The surface that the binder covers is built mostly from helices, with a loop at one edge, and it mixes aromatic side chains with charged ones, many of them acidic. It belongs to a MafI family immunity protein from Teredinibacter turnerae, and the sequence used here may be a single domain of that protein.

Target sequence: MFNLAGEIRQILFSFENSVNGIPCAAKINGFHSGVKDFMLFTLRNAREYLEVGEFLLSFESLCDNLYEIDYPLTKHEIQSLFQIAEIMKLKKERYLFINELGSKISPEEKYSQKSYLS

The binder is an 89-residue minibinder that meets this surface mainly through its first helix, with help from the following loop and second helix.

Starting sequence: MSEKEKRRIRAVMRFLEFLVEFLKEGKVDLETAIEAAEESLKKLKDNDPKARELAEEFEKRLGEAGGSSSEDLIALFLAFVEALEEVER

Predicted structure:
């Protein structure tokens, strides 16, 4: 049985856990500690939308920001995001891009690479 | 405009809003915020012909922003968020 708010809350909790492993030194566009801070901002913002019942804005703000930094997603995370989009009955072209974020490495592993730490 | 193009525009808008929050809180200096914004715009310039002219204008204004106050930079970022929102529609 699917509950839209519960599914969004669960994926936000999952991302919160994966974000904890990201090095504070990892940067976006030369930005000090930017990757971790950007994701924490993203999750806070998506949770705020969720709390006022703006489920589409919660989902879209999350996915837009994942895409902006090329955040690596597991297959399970992609499936969960697709499930949320399907519960909302979104046209496939509005969420198929999430597949582009599929990766075999974790956020911790990706953002520990030298290109992100300089 | 395709959904892919709309997502890229929204991602830049939200990243600029993130930078605005950090500027207001004193968590980033002006030069770092300008550089981060410029890097975010590269995706639009390279991949979105409809937003290219706006991104180039924003980039030019960013290059002129050295010496501005944080309030002036925040206003510039928010103005470009509004302009991007109109293009995305």
């Amino acid at each position: 049985m699917f509950n839209l708010a519960g599914e969004i809350r669960q994926i936000l909790f999952s991302f919160e856990n994966s974000v904890n492993g990201i090095p504070c030194a990892a940067k976006i566009n030369g930005f000090h500690s930017g990757v971790k801070d950007f994701m924490l901002f993203t999750l806070r913002n998506a949770r705020e939308y969720l709390e006022v019942g703006e489920f589409l804005l919660s989902f879209e703000s999350l996915c837009d920001n994942l895409y902006e930094i090329d955040y690596p997603l597991t297959k399970h995370e992609i499936q969960s995001l697709f499930q949320i989009a399907e519960i909302m009955k979104l046209k496939k072209e509005r969420y198929l891009f999430i597949n582009e974020l599929g990766s075999k490495i974790s956020p911790e592993e990706k953002y520990s690479q030298k290109s992100y730490l300089s | 405009m395709s959904e892919k193009e709309k997502r890229r525009i929204r991602a830049v808008m939200r990243f600029l809003e993130f930078l605005v929050e950090f500027l207001k809180e004193g968590k980033v200096d002006l030069e770092t915020a300008i550089e981060a914004a410029e890097e975010s715009l590269k995706k639009l310039k390279d991949n979105d012909p409809k937003a290219r002219e706006l991104a180039e204008e924003f980039e030019k204004r960013l290059g002129e922003a050295g010496g501005s106050s944080s309030e002036d930079l925040i206003a510039l970022f928010l103005a470009f968020v509004e302009a991007l929102e109109e293009v995305e529609r």

All structures and outcomes here are model predictions, not experimental results. Each candidate carries one or more substitutions in the binder and is compared with the parent sequence, meaning the best design so far.

We begin with E3S+R10N, in the first helix. Binder E3 lies against target E93 and R94, while R10 rests on target D64 and forms a salt bridge with it. The pair is predicted to be deleterious, and the candidate cannot be placed on the target with confidence. Two long, charged side chains become short and neutral, so lost reach and charge pairing are plausible causes, though we cannot divide the blame.

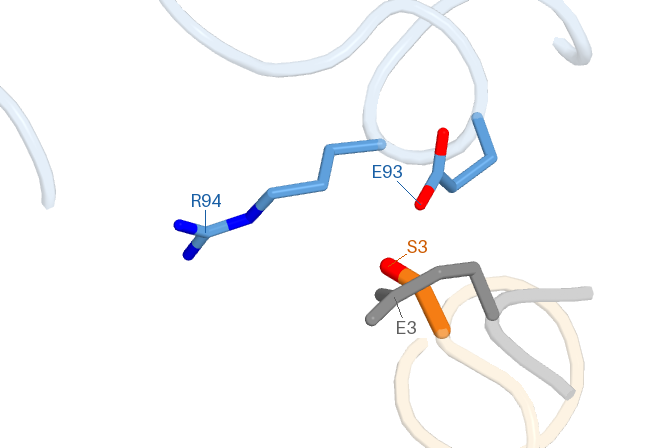
E3S beside target E93 and R94, with the old side chain in gray, the new one in orange and target residues in blue. The close-ups each come from a single predicted structure, whose polar contacts are dashed; the text goes by what most predictions agree on, which may be fewer bonds.

V28I adds a carbon to a binder loop residue that touches target F31. The prediction is neutral, and the parent sequence stays. I28 keeps no steady contact with the target, which suggests that the valine's contact contributes little.

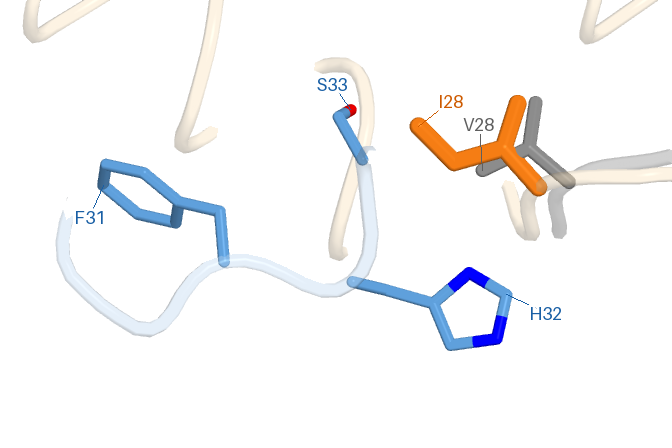
V28I with target F31, H32 and S33.

Next comes E3Y+F22Y+A36H. Binder E3 contacts target E93 and R94, F22 leans on target D37, and A36 only grazes target N29. Together the substitutions are predicted to be deleterious. No reliable bound arrangement emerges. All three add bulk, so crowding is possible, but none is isolated.

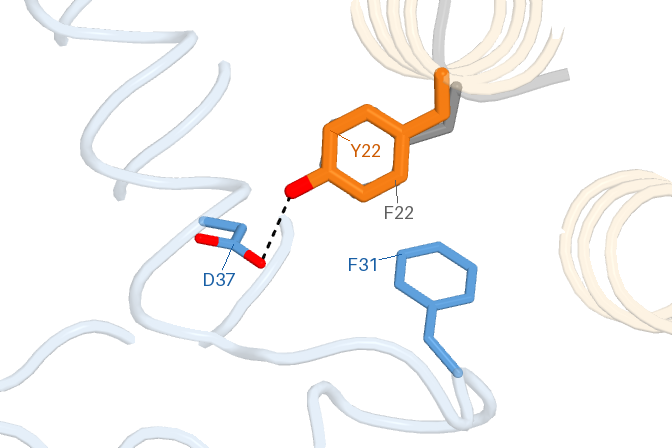
F22Y with target F31 and D37.

E35A removes a charge from the second helix, at a position with no lasting target contact. It is predicted to be deleterious, and the binder's placement becomes uncertain. The contacts do not explain this result.

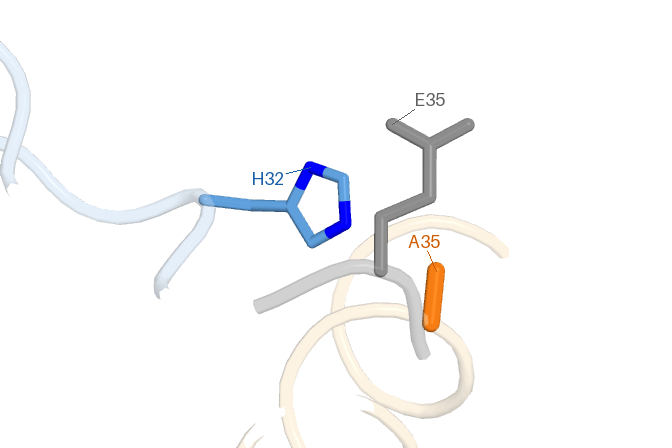
E35A with target H32.

R7K+E39D preserves both charges while changing the side chains that carry them. Binder R7 lies on target F97, and E39 against target N29. The predicted effect is deleterious, with no dependable model of the complex. Lysine lacks the flat guanidinium group that lets arginine lie along an aromatic ring, and aspartate has less reach than glutamate. Either difference could matter.

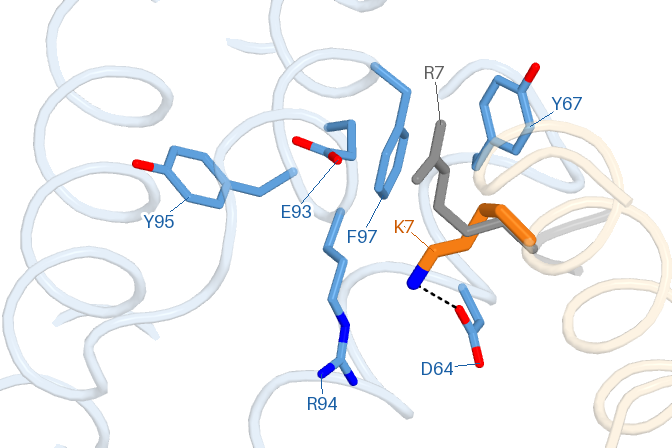
R7K among target D64, Y67, E93, R94 and F97.

Now consider K4H+S40L+K43N. Binder K4 has no regular partner on the target, S40 hydrogen-bonds to target E68, and K43 just brushes the same glutamate. This combination is predicted to be deleterious, and its position on the target is unresolved. Leucine cannot hydrogen-bond through its side chain, and asparagine removes a positive charge near E68. A poorer setting for that carboxylate is one possible reason, although K4H may also contribute.

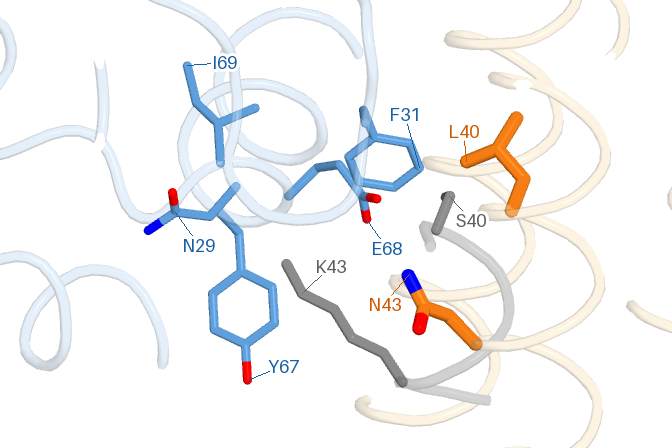
S40L and K43N with target Y67, E68 and I69.

F15N+E35A pairs the E35 substitution with a change at binder F15, whose ring sits against target I28, F38 and E68. The candidate is predicted to be deleterious and has no trustworthy bound pose. Losing the ring plausibly costs hydrophobic packing, but E35A is unfavorable alone, so we learn little about F15 here.

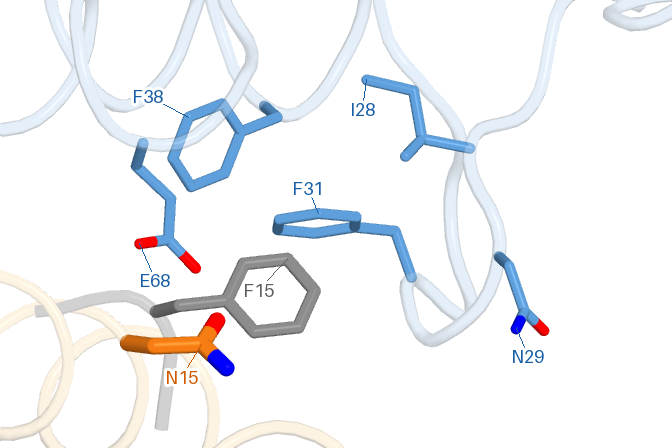
F15N with target I28, F31, F38 and E68.

A11I+R14Y changes positions one turn apart in the first helix. Binder A11 touches target E68, while R14 runs along target S61 and N65 and makes a salt bridge with D64. The pair is predicted to be beneficial, and it becomes the parent sequence.

I11 now reaches target D64 as well as E68, and Y14 lies across target S61, D64 and N65. Elsewhere, binder R7 gains contact with target D64 and R10 with target E60, while binder F15, T32 and E39 lose their contacts with target I28, F31 and N29, respectively. The binder seems to settle a little differently. Even acidic side chains have methylene groups to pack against, and better packing here may outweigh the lost salt bridge. Neither substitution can claim the credit alone.

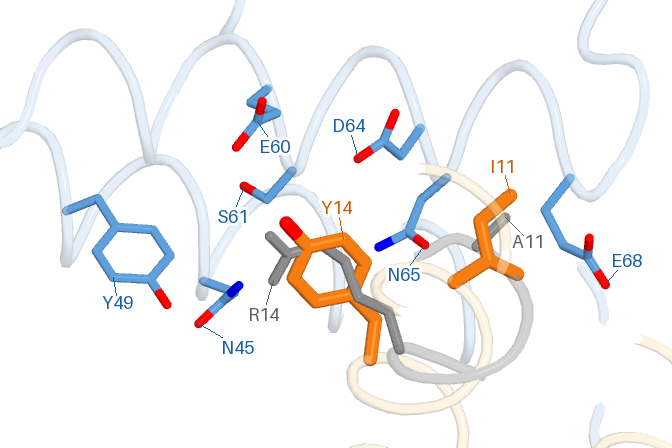
A11I and R14Y with target E60, S61, D64, N65 and E68.

S40E alters a second-helix serine that, in the new parent sequence, no longer holds a steady target contact. The substitution is predicted to be beneficial and is carried forward. Binder E40 sits close to target E68, where like charges would ordinarily repel, so the contacts do not account for the gain. Glutamate favors helices more than serine does, and an effect on the binder's own fold is conceivable.

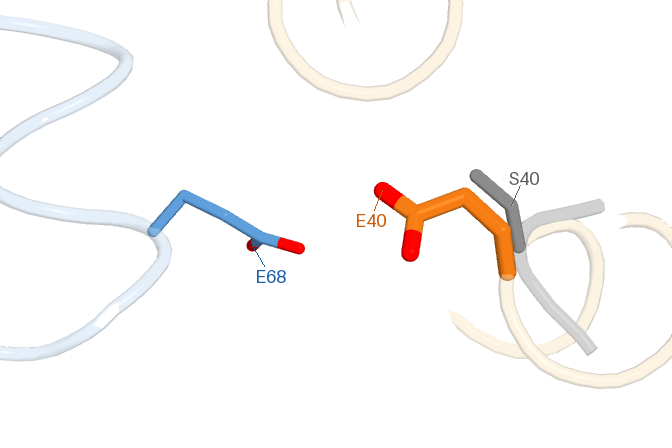
S40E with target E68.

F18W enlarges a first-helix ring that nestles among target F31, D37, F38 and F41. It is predicted to be strongly deleterious. W18 still touches the target phenylalanines and adds I28 and S33, but leaves D37. Binder R10 also loses its packing and salt bridge with target E60, and binder T32 loses target H32. The larger ring probably fits only by shifting the binder, so new local contacts come at a price elsewhere.

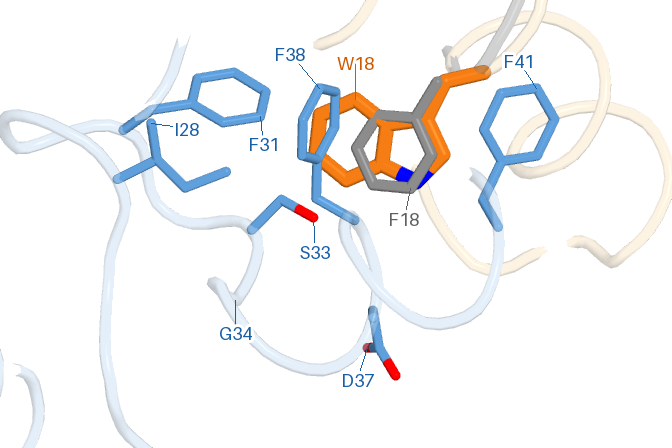
F18W with target I28, F31, S33, D37, F38 and F41.

In R10Y+F18Y, the old arginine forms salt bridges with target E60 and D64, and the old phenylalanine occupies the aromatic patch just described. The prediction is strongly deleterious, and the complex cannot be modelled with confidence. Tyrosine at 10 gives up the positive charge, while at 18 it brings a hydroxyl into largely nonpolar surroundings. Either could be responsible.

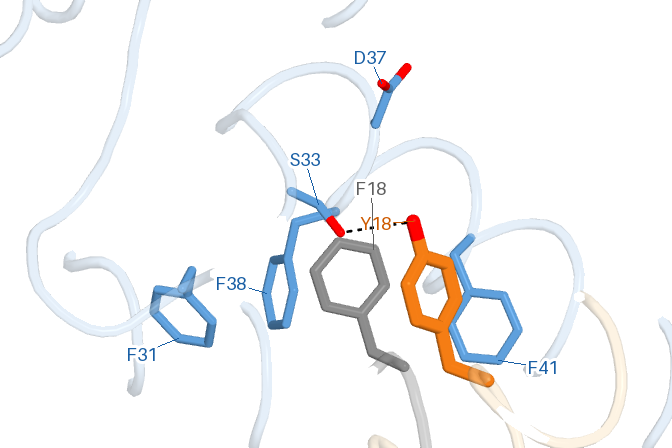
F18Y with target F31, S33, D37, F38 and F41.

E3D+F18L shrinks two side chains. In this parent sequence, binder E3 lies against target E93, a like charge, and forms a salt bridge with target R94; F18 contacts target F31, D37, F38 and F41. The pair is predicted to be highly deleterious, leaving no well-defined pose. Aspartate may fall short of R94, and leucine may fill the aromatic patch poorly. All three replacements of F18 are consistent with a site suited to phenylalanine's shape, though only tryptophan is tested alone.

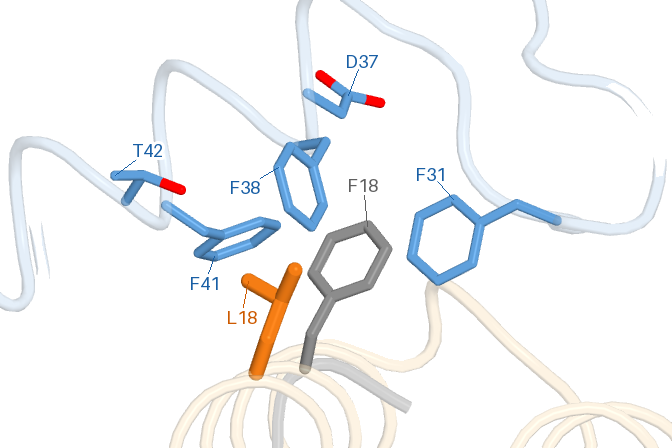
F18L with target F31, D37, F38, F41 and T42.

R10N+A36I involves both helices. Binder R10 pairs with target E60 and D64, and A36 now rests against target F31. A large deleterious effect is predicted, with no convincing placement of the binder. Asparagine cannot keep the salt bridges, and isoleucine needs more room than alanine, but this candidate cannot separate the two effects.

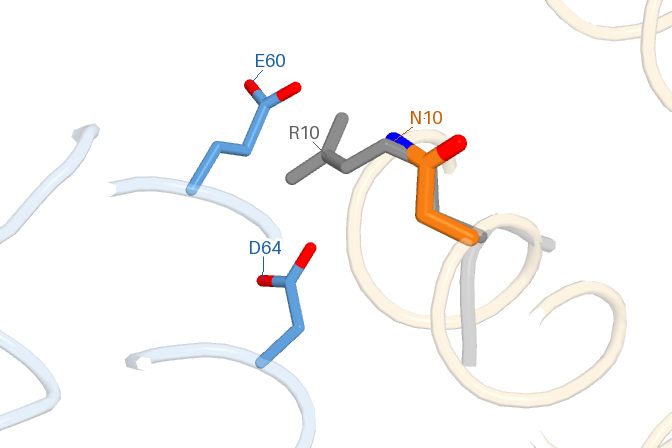
R10N with target E60 and D64, the candidate being overlaid on the parent sequence's pose.

A36I by itself replaces only the small side chain facing target F31. It is predicted to be strongly deleterious. I36 contacts target H32 instead of F31, suggesting that a branched side chain does not fit where the methyl group does. Since this substitution suffices for a large loss, the preceding candidate says little about R10N.

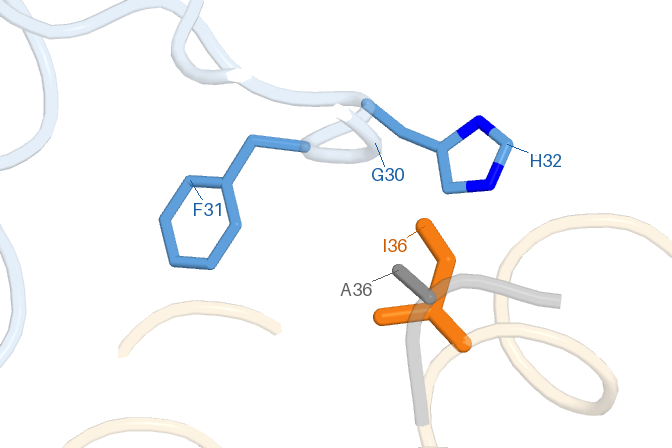
A36I with target G30, F31 and H32.

R7Y puts a ring in place of the binder arginine that touches target D64 and F97. The predicted outcome is strongly deleterious, and the docking becomes unreliable. Arginine may suit this spot because it offers both a flat face for the ring and a positive charge near the acid, on a flexible stem. Tyrosine offers only the face, and the lysine tried earlier alongside E39D keeps the charge without it.

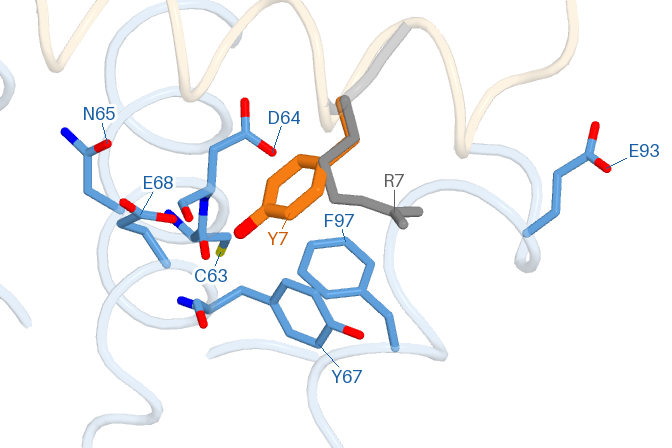
R7Y with target D64, Y67, E93 and F97, the candidate being superimposed on the parent sequence's pose.

F15N is now made alone, in a parent sequence where binder F15 packs against target F31 and F38. It is predicted to be deleterious by a wide margin, and no credible bound structure results. This time the loss belongs to position 15. A small polar amide probably cannot cover those hydrophobic rings as phenylalanine does.

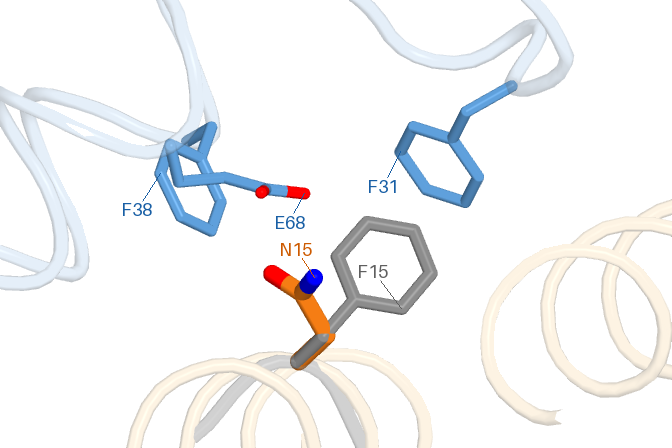
F15N with target F31, F38 and E68, the candidate being laid over the parent sequence's pose.

Y14S+F22M+K43Y changes three contacts. Binder Y14 covers target S61, D64 and N65, F22 touches target S33 and D37, and K43 forms a salt bridge with target E68. The set is predicted to be beneficial, and all three substitutions enter the parent sequence.

S14 hydrogen-bonds to target N65, M22 only skims target D37, and Y43 both lies against target E68 and hydrogen-bonds to it. Binder K27 gains a salt bridge with target D37, while binder R10 stops packing on target E60 and F18 leaves target F31. The new polar contacts may explain the gain, and the flexible methionine may make room for K27, but no substitution is isolated. A ring at 14 is evidently dispensable in this setting.

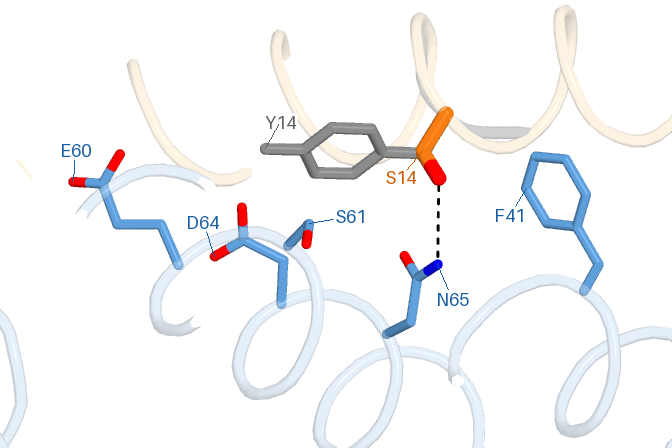
Y14S with target F41, E60, S61, D64 and N65.

E21K+E40D reverses one charge and shortens the side chain carrying another. Binder E21 lies on target F41 and forms a salt bridge with target R44, and E40 sits near target E68. The pair is predicted to be severely deleterious, with the bound arrangement left uncertain. Turning an attraction to R44 into a repulsion is a likely cause, although aspartate, a poor helix former, could also contribute.

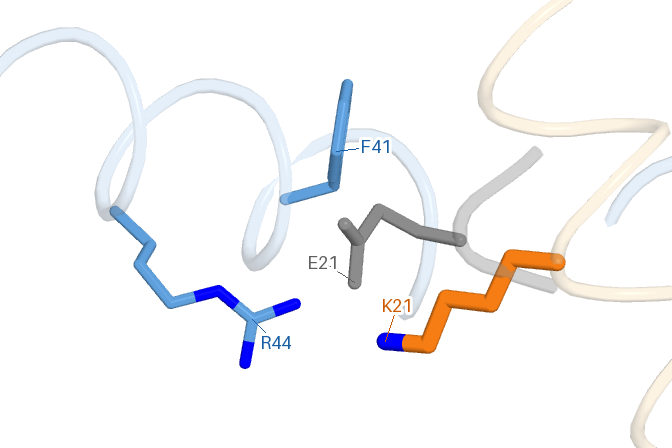
E21K with target F41 and R44.

The best design overall is therefore the Y14S+F22M+K43Y candidate, which differs from the start by A11I+R14S+F22M+S40E+K43Y. It is predicted to be far better than the starting design, and its interface is modelled with confidence.

Final sequence: MSEKEKRRIRIVMSFLEFLVEMLKEGKVDLETAIEAAEEELKYLKDNDPKARELAEEFEKRLGEAGGSSSEDLIALFLAFVEALEEVER

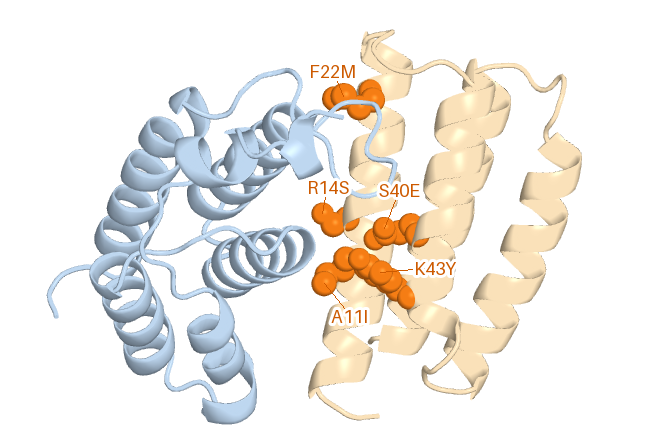
The final complex, with the target in pale blue, the binder in pale orange and side chains that differ from the start as orange spheres.

What does this target want from a binder? The predictions favor phenylalanines at binder positions 15 and 18, the first against target F31 and F38, the second against target D37, F38 and F41. They also favor arginine at 7, beside target F97. Arginine at 10 for target D64, glutamate at 21 for target R44 and glutamate at 3 beside target R94 appear worth keeping, though these positions are only changed in combination.

Around target D64, N65 and E68, the predictions favor close packing together with hydrogen bonds: isoleucine at binder position 11, serine at 14 and tyrosine at 43. These arrive in groups, with methionine at 22, so their individual worth is unknown. Glutamate is preferred to serine at 40, and to alanine at 35, for reasons the contacts do not reveal.

The clearest things to avoid, according to the predictions, are a small polar residue at 15, a larger ring at 18, tyrosine at 7 and a bulky branched side chain at 36, where alanine is favored. A positive charge facing target R44 is also suspect.